The target is the transcriptional regulator MraZ from Cereibacter sphaeroides.

Target sequence: MAEAFRGEYNQKVDAKARVSIPAPFRRVIEAGDPKFSGGRSSFVLVYGGDRSYVECYTISEMERIEERIRSLPMGTPKRRYLERNMITLALNMELDEDGRIVLPPKGREKLGISPDELKGGTEATFAGTLNKFQIWKADIYAAELAAEEEVLLPPGADMLSLLEETGL

Starting nanobody, numbered sequentially: QVQLVETGGGLVQPGGSLKLSCAASGSTGRIFLSGWYRQAPGKQRELVATMLSGGRTLSEDSVKGRFTISRDNAKNTVYLQMNSLKPEDTAVYYCNAVFLNSGGQRYWGQGTQVTVSS

The predicted pose of the binder on its target:
């Protein structure tokens, strides 16, 4: 089976903005890095889009996305939007020997991590979505989930009821 | 001090439209999550519409297609466009918001009255 980003993990972010990549995610990153040979693996962090998290892709997955963007007609609004938000507003990241990264300033800004929060320490949530993962400030991630649930589930409703189509 | 202030309520005839505004002041952070709730006399407060991360919006079924939530990031303001208003939409409408710099804390406005009657 192909490696995939699965699960949700909370990781501490220290005052120097260092954060450990969850071990299961490190294996997926390594599998998706063509140049990985037992040293340091790399991935792409995308801070584009009007959202409050960053999306992270393996090198291989980003290459596939880039190929699809190149297939769009040149000069069109859709292609320009994707180039800006997926390619221009992105950074190549490398894990250190301990499996950590430094969250870049643009990433911290996107997540809403202030300098004061960084100094006091904070938490990030890593959320796997198969061929990519997201990094969120943990409290913001919790607030997002709570807001979505409030709309989708009446109080007391079972979440599995969302699998059923009712007299639509 | 962070404040949310709703404006745009009033009296309108059935079938009419109103646009509510919710302006944030005193905040140094951008609105991350926002929502509109309403409370009719003798009823519990209910969710009307919410805007999630990335601008994705969700609405209750009773207002879907009639109400649209939107945001102006430059003004740090959230809107609720209400069309095809019905008498059952009569309520006090409240906004709330979570700011990126708030640690997930939800702030509430004081509310604005919307009355739909002939």
């Amino acid at each position: 089976m192909a490696e995939a980003f699965r699960g949700e993990y909370n990781q501490k972010v220290d005052a120097k903005a260092r954060v450990s990549i969850p071990a299961p995610f490190r294996r997926v990153i390594e599998a998706g890095d063509p140049k990985f040979s037992g040293g340091r693996s790399s991935f792409v962090l995308v801070y584009g889009g009007d959202r409050s998290y960053v999306e992270c892709y393996t090198i291989s997955e980003m290459e596939r996305i880039e190929e699809r963007i190149r297939s769009l007609p040149m000069g069109t609004p859709k292609r320009r939007y994707l180039e800006r938000n997926m390619i221009t507003l992105a950074l190549n990241m490398e894990l250190d020997e301990d499996g950590r990264i430094v969250l870049p300033p643009k990433g911290r800004e996107k997540l809403g991590i202030s300098p004061d929060e960084l100094k006091g320490g904070t938490e990030a949530t890593f959320a796997g979505t198969l061929n990519k993962f997201q990094i969120w400030k943990a409290d913001i991630y919790a607030a997002e989930l709570a807001a979505e649930e409030e709309v989708l589930l009446p109080p007391g409703a079972d979440m599995l009821s969302l699998l059923e189509e009712t007299g639509l | 001090q962070v404040q949310l202030v709703e404006t745009g309520g009033g009296l309108v005839q059935p079938g009419g439209s109103l646009k509510l505004s919710c302006a944030a002041s005193g905040s140094t952070g951008r609105i991350f999550l926002s929502g509109w709730y309403r409370q009719a006399p003798g009823k519990q407060r209910e969710l009307v519409a919410t805007m999630l991360s990335g601008g994705r919006t969700l609405s209750e079924d009773s207002v879907k297609g009639r109400f649209t939530i939107s945001r102006d990031n430059a003004k740090n303001t959230v809107y609720l466009q209400m069309n095809s208003l019905k008498p059952e939409d009569t309520a006090v409408y409240y906004c709330n918001a979570v700011f990126l710099n708030s640690g997930g804390q939800r702030y509430w406005g004081q509310g604005t009255q919307v009355t739909v009657s002939s």

Every structure and binding effect here is a computer prediction, not a measurement.

## Candidate 1

In the binder's CDR1, Leu33 rests against target helix residues Ala143, Glu144 and Ala147. What does p.Leu33Ile do to affinity?

Prediction: Nothing meaningful, so leucine stays. Isoleucine meets the same three residues, suggesting that either hydrophobic shape fits.

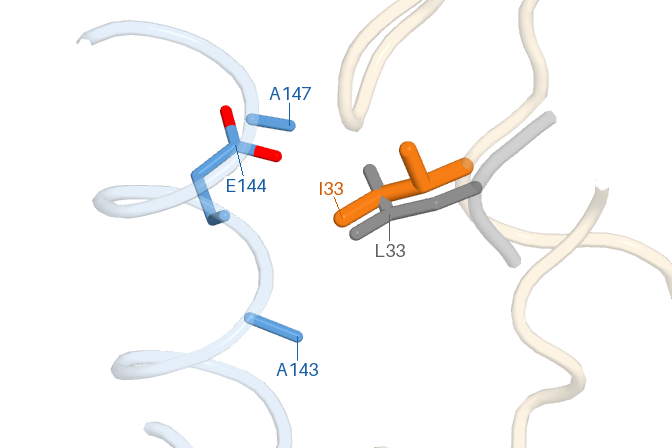
p.Leu33Ile beside target Ala143, Glu144 and Ala147, with the old side chain gray, the new orange and the target blue. Dashes in these pictures mark polar contacts in a single prediction; the text counts only contacts that most of the models share.

## Candidate 2

In CDR2, Ser53 contacts target Trp136 and hydrogen-bonds through its backbone to Glu144, while Gly55 grazes target Asp50. If you tried p.Ser53Thr with p.Gly55Arg, what would you anticipate?

Prediction: An improvement, making this the current lead. Thr53 adds contacts with target Tyr53 and Glu144 and a hydrogen bond to the Ser52 backbone. Arg55 hardly reaches target Asp50, though their opposite charges may attract. Either mutation could be responsible.

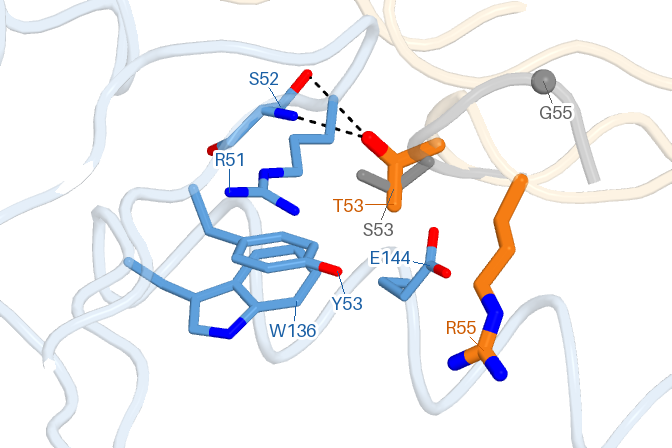
p.Ser53Thr and p.Gly55Arg with target Ser52, Tyr53, Trp136 and Glu144.

## Candidate 3

Binder Thr53 now touches target Ser52, Tyr53, Trp136 and Glu144. True or false: reverting it with p.Thr53Ser would boost affinity.

Prediction: False; affinity stays level, and the current lead keeps threonine. Serine preserves most contacts, and binder Leu58 gains target Leu152. The preceding improvement therefore probably comes from Arg55.

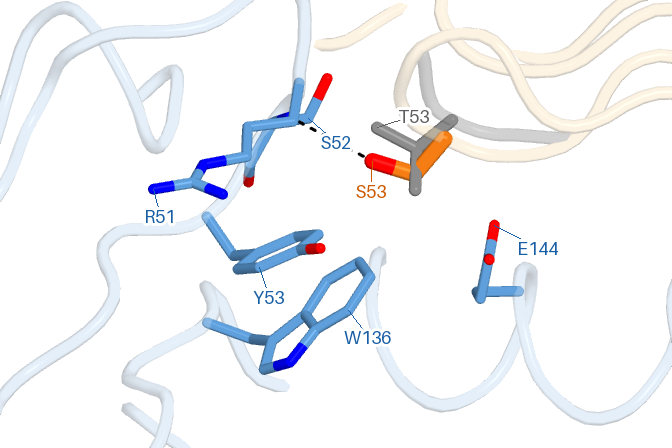
p.Thr53Ser with target Ser52, Tyr53, Trp136 and Glu144.

## Candidate 4

Phe32 in CDR1 lies against target Ser52, Trp136 and Ile140. Does p.Phe32Tyr make the binder weaker?

Prediction: Yes, weaker. Tyrosine hydrogen-bonds to the target's Ile140 backbone but loses Trp136. Accommodating the extra hydroxyl may displace the ring in a tight space.

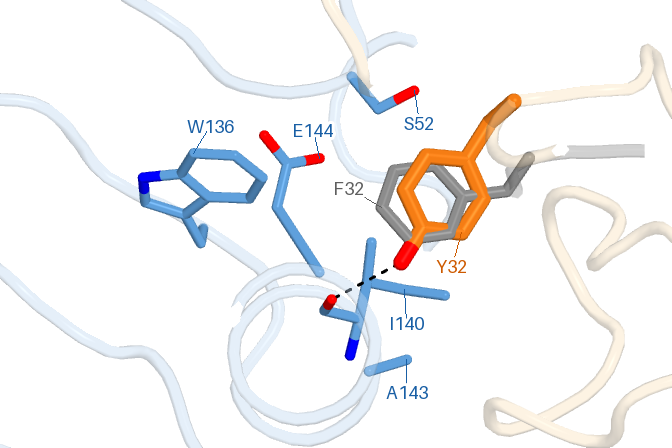
p.Phe32Tyr near target Ser52, Trp136 and Ile140.

## Candidate 5

Binder Phe32 thus remains against target Ser52, Trp136 and Ile140. How would you rate p.Phe32Ala, which removes its ring?

Prediction: Beneficial, most likely, and it joins the current lead. Ala32 touches only target Ile140. Binder Thr53 gains a hydrogen bond to target Glu144, although hydrogen bonds to the target's Ser52 and Asp50 backbones disappear. Less bulk may let the neighboring loop settle better.

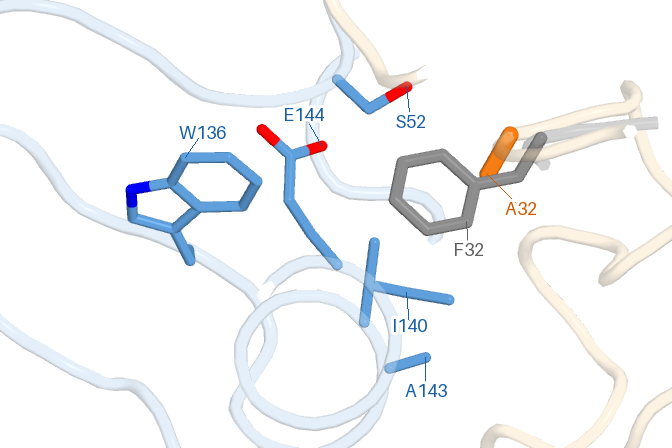
p.Phe32Ala near target Ser52, Trp136 and Ile140.

## Candidate 6

Arg106 in CDR3 only brushes target Ala147 and Glu150. What does p.Arg106Lys do to affinity?

Prediction: Affinity holds steady, and arginine stays. Lysine forms a salt bridge with target Glu150, but exchanging one positive charge for another probably adds little.

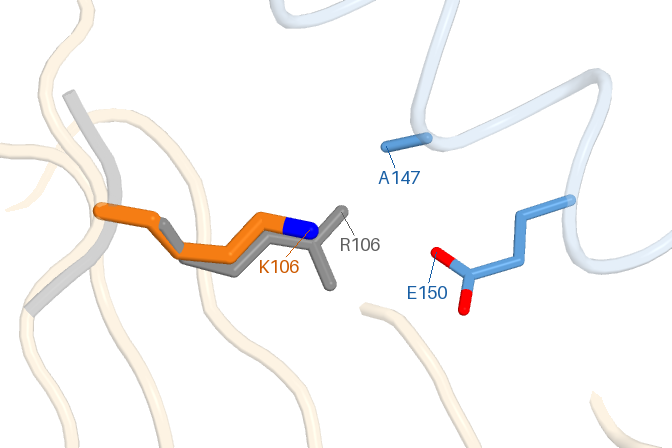
p.Arg106Lys beside target Ala147 and Glu150.

## Candidate 7

CDR2's Leu58 contacts target Glu148 and Val151. CDR3's Leu100 contacts target Gly112 and Ile140, its backbone hydrogen-bonding to Lys137. What would you expect from p.Leu58Arg with p.Leu100Tyr?

Prediction: A decline. Arg58 trades its packing for a hydrogen bond to the target's Glu149 backbone, and Tyr100 adds one to target Ser52. Framework residues Tyr37 and Leu47 lose target Glu150. The new polar contacts may not repay the lost packing, but neither mutation can be singled out.

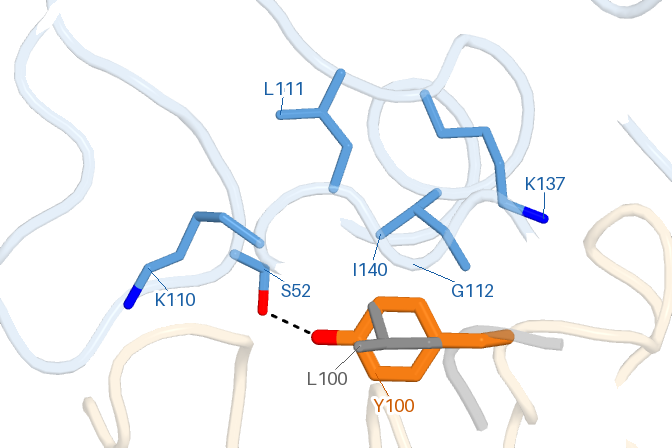
p.Leu100Tyr, one of the pair, with target Ser52, Gly112, Lys137 and Ile140.

## Candidate 8

With Ala32 in place, binder Thr53 touches target Ser52, Trp136 and Glu144, hydrogen-bonding to the last. True or false: p.Thr53Ser would boost affinity in this setting.

Prediction: True, affinity goes up, and serine enters the current lead. It gives up the side-chain bond to target Glu144 but bonds to the Ser52 backbone and meets Tyr53. The same mutation is neutral alongside Phe32, so binder positions 32 and 53 appear coupled.

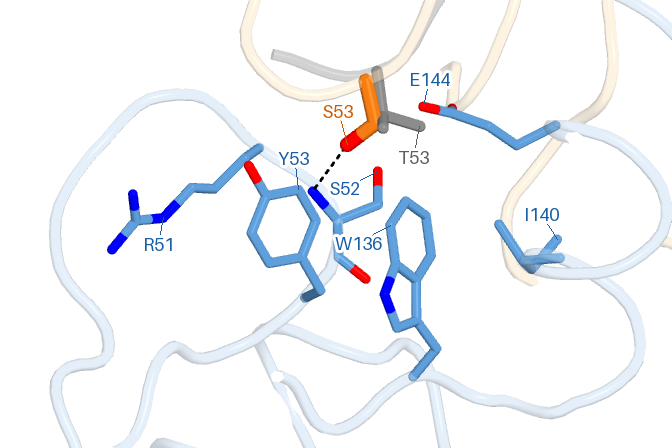
p.Thr53Ser among target Ser52, Tyr53, Trp136, Ile140 and Glu144.

## Candidate 9

Arg30 in CDR1 hydrogen-bonds to the backbone of target Glu109 and Lys110. Does p.Arg30Tyr weaken binding?

Prediction: Yes, it does. Tyrosine finds no lasting contact, probably because it lacks arginine's flexible reach and multiple donors for backbone carbonyls.

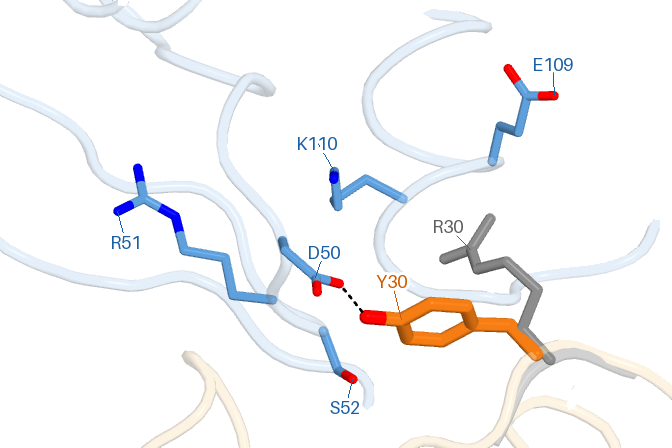
p.Arg30Tyr near target Asp50, Glu109 and Lys110.

## Candidate 10

Binder Leu100 nestles against target Leu111, Gly112 and Ile140. How would you rate p.Leu100Tyr on its own?

Prediction: Harmful, most likely. Tyrosine keeps those contacts and hydrogen-bonds to target Ser52. However, binder Arg30 loses target Lys110, and binder Arg71 and Asn73 lose target Asp50, which bonds to binder Gly54 instead. The larger ring may shift the surrounding interface.

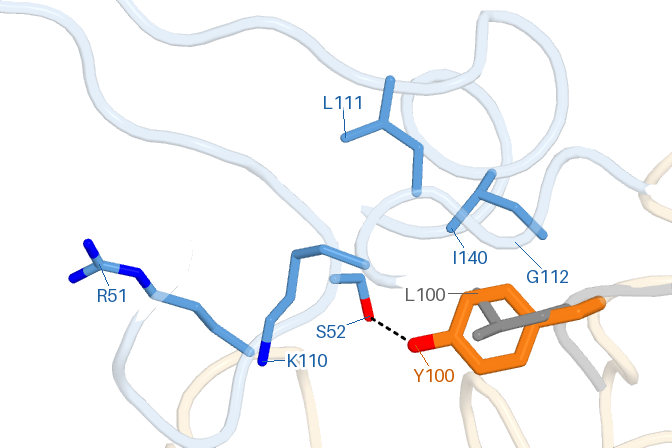
p.Leu100Tyr with target Ser52, Leu111, Gly112 and Ile140.

## Candidate 11

Gly104 in CDR3 skims target helix residues Asp139, Ile140 and Ala143. What does p.Gly104Thr do to affinity?

Prediction: Lowers it. Threonine presses against target Asp139, while binder Val98 loses target Ala143. The added side chain may prop the loop away from the helix.

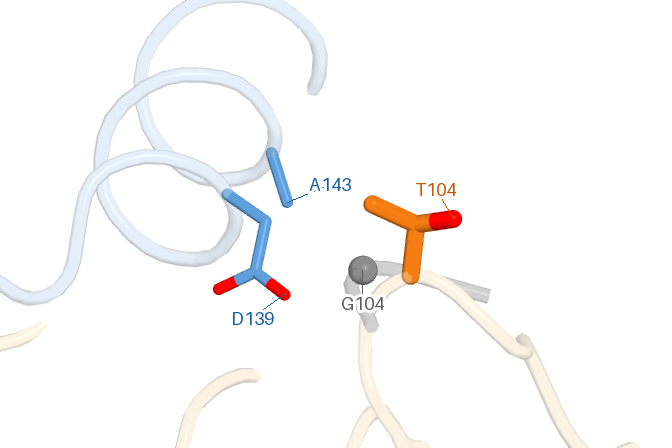
p.Gly104Thr beside target Asp139 and Ala143.

## Candidate 12

Leu52 in CDR2 lies along target Glu144, Ala147 and Glu148. If you tried p.Leu52Pro, what would you anticipate?

Prediction: A decline. Proline retains only a glancing contact with target Glu144. Binder Leu47 and Leu58 find new partners, and binder Tyr37 loses target Glu150. The short, rigid ring probably covers the helix poorly and constrains the loop.

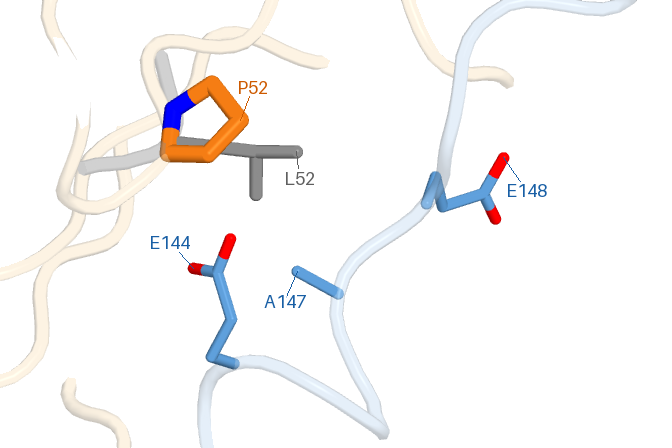
p.Leu52Pro facing target Glu144, Ala147 and Glu148.

## Candidate 13

The current lead still has Leu100 against target Leu111, Gly112 and Ile140. True or false: p.Leu100Lys would boost affinity.

Prediction: False; affinity goes down. Lysine loses target Leu111 and Ile140 and bonds to the Lys110 backbone, which binder Arg30 releases. This patch seems to prefer a compact hydrophobic side chain.

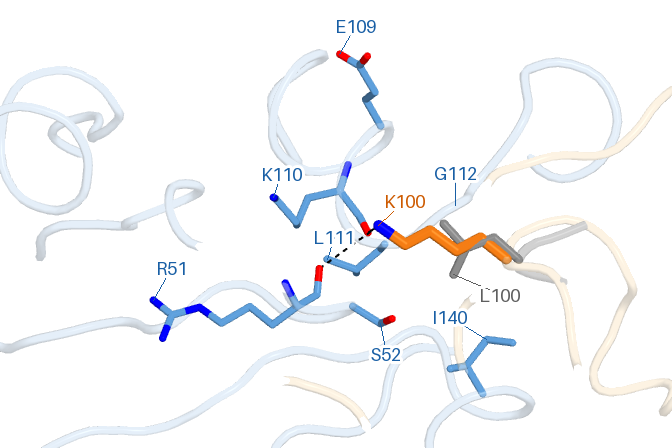
p.Leu100Lys with target Lys110, Leu111, Gly112 and Ile140.

## Candidate 14

Binder Gly104 remains in faint contact with target Asp139, Ile140 and Ala143. Does p.Gly104Asn make the binder weaker?

Prediction: Yes, weaker. Asparagine scarcely engages target Asp139 and Ala143, and binder Val98 again loses Ala143. Binder Arg30 gains a bond to the target's Arg51 backbone, apparently too little to compensate.

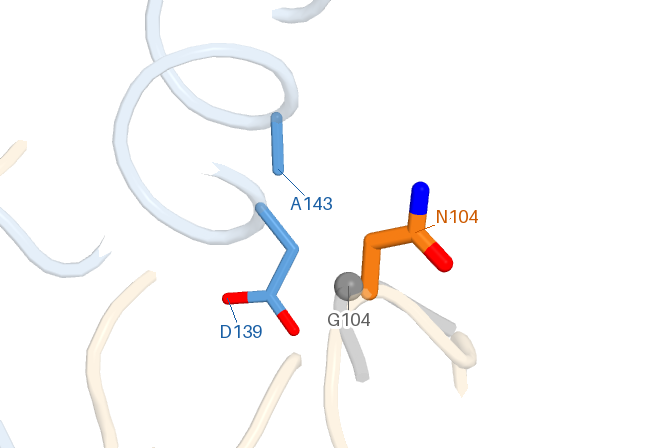
p.Gly104Asn beside target Asp139 and Ala143.

## Candidate 15

One target residue that binder Gly104 grazes, Asp139, is negatively charged. How would you rate p.Gly104Arg?

Prediction: Very harmful, most likely. Arginine leans on target Asp139 and Ala142 without forming a salt bridge. All three replacements separate binder Val98 from target Ala143, suggesting that close approach matters more here than charge.

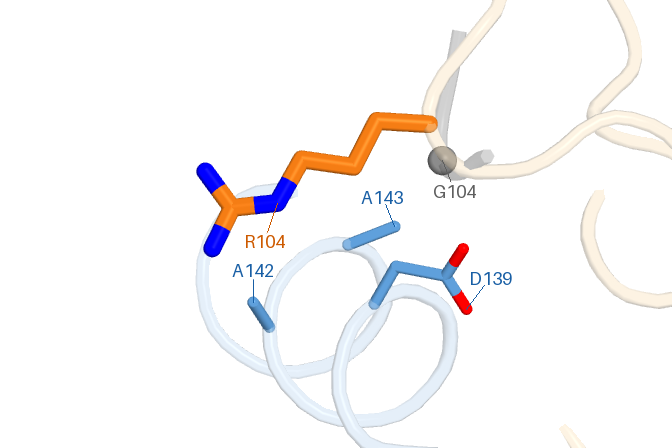
p.Gly104Arg beside target Asp139, Ala142 and Ala143.

## Candidate 16

Binder Leu52 covers target Glu144, Ala147 and Glu148, while CDR3's Asn101 just reaches target Lys137. What do p.Leu52Phe and p.Asn101Glu together do to affinity?

Prediction: Nothing meaningful, so neither is kept. Phe52 covers the same residues, and Glu101 meets target Gly112. Phenylalanine may be an adequate substitute, though the two mutations could be cancelling each other.

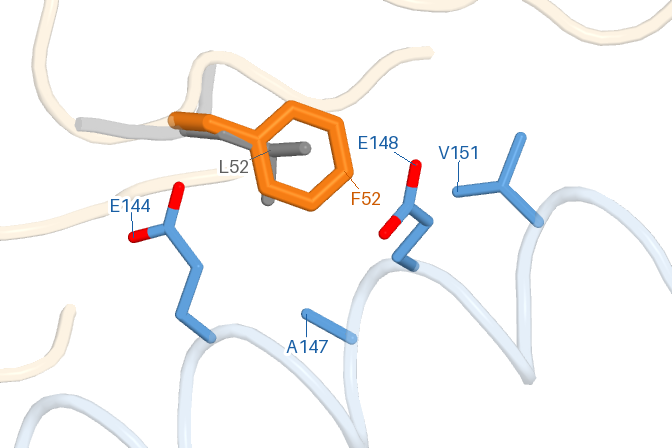
p.Leu52Phe facing target Glu144, Ala147, Glu148 and Val151.

## Candidate 17

Binder Leu52 still spans target Glu144, Ala147 and Glu148. What would you expect from p.Leu52Ile?

Prediction: A steep decline. The binder cannot be placed reliably on the target, so contacts offer no explanation. Perhaps isoleucine's branch next to the backbone restricts the loop, as proline's ring may; leucine and phenylalanine branch farther out.

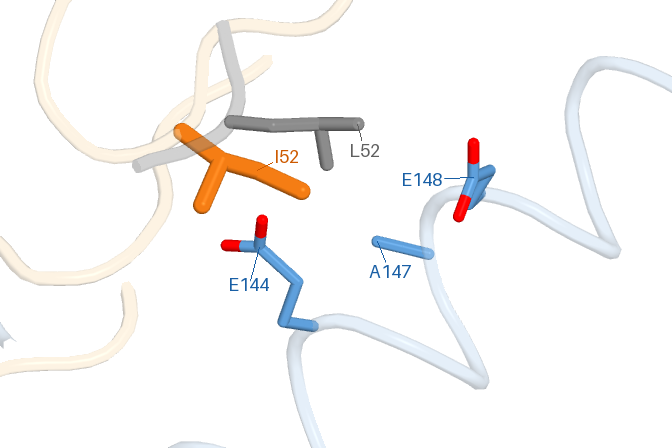
p.Leu52Ile overlaid on the current lead's pose, with target Glu144, Ala147 and Glu148.

## Candidate 18

CDR2's Gly54 brushes target Asp50, Arg51 and Tyr53, and CDR3's Gly103 brushes target Asp139. True or false: p.Gly54Thr with p.Gly103His would boost affinity.

Prediction: False; affinity falls. Thr54 contacts target Tyr53 and His103 hydrogen-bonds to target Glu117, but binder Ser53 loses target Ser52 and Tyr53 while gaining a bond to Glu144. Either glycine may be needed for its loop's shape.

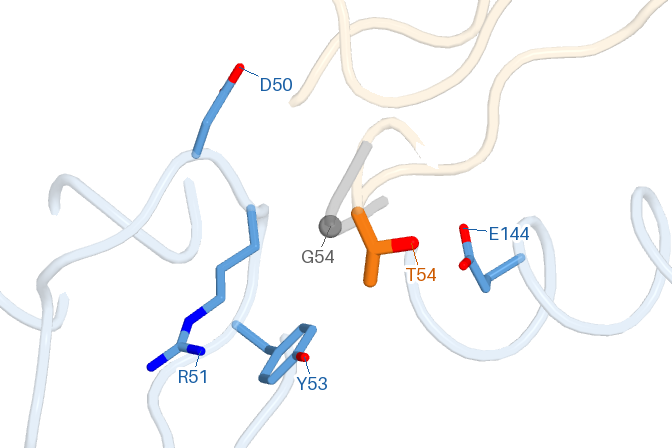
p.Gly54Thr near target Asp50, Arg51, Tyr53 and Glu144.

## The final design

Candidate 8 is the overall best: QVQLVETGGGLVQPGGSLKLSCAASGSTGRIALSGWYRQAPGKQRELVATMLSGRRTLSEDSVKGRFTISRDNAKNTVYLQMNSLKPEDTAVYYCNAVFLNSGGQRYWGQGTQVTVSS

It differs from the start by p.Phe32Ala and p.Gly55Arg and is predicted to bind far better, with moderate confidence in the modelled interface.

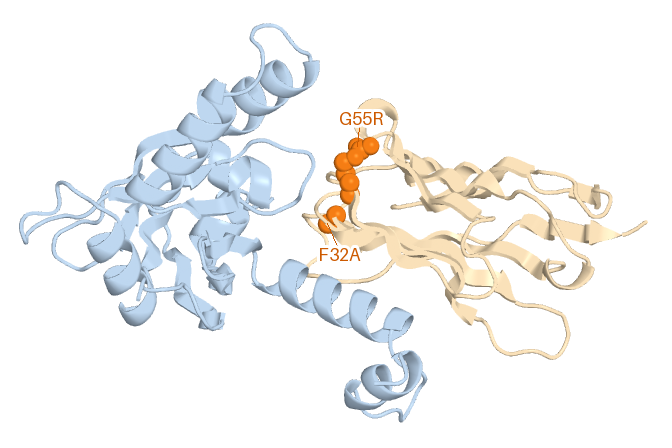
The final complex, with the target pale blue, the binder pale orange and the side chains from p.Phe32Ala and p.Gly55Arg as orange spheres.

## What MraZ wants from a binder

The predictions favor close packing along the target helix from Ile140 to Val151, supplied by binder Leu33, Leu47, Thr50, Leu52, Leu58, Val98 and Leu100. Polar contacts surround it. In the final model, binder Arg55 and Arg71 form salt bridges with target Asp50, Arg56 with target Glu148, and Arg106 with target Glu150, which also hydrogen-bonds to binder Tyr37. Binder Arg30 holds the target backbone at Glu109 and Lys110.

Elsewhere on the binder, the predictions favor small residues: alanine at 32, serine at 53 alongside it, and glycine at 104. They disfavor tyrosine at 30 or 32, proline or isoleucine at 52, tyrosine or lysine at 100, and threonine at 54 paired with histidine at 103. Judge any added hydrogen bond against the contacts it displaces.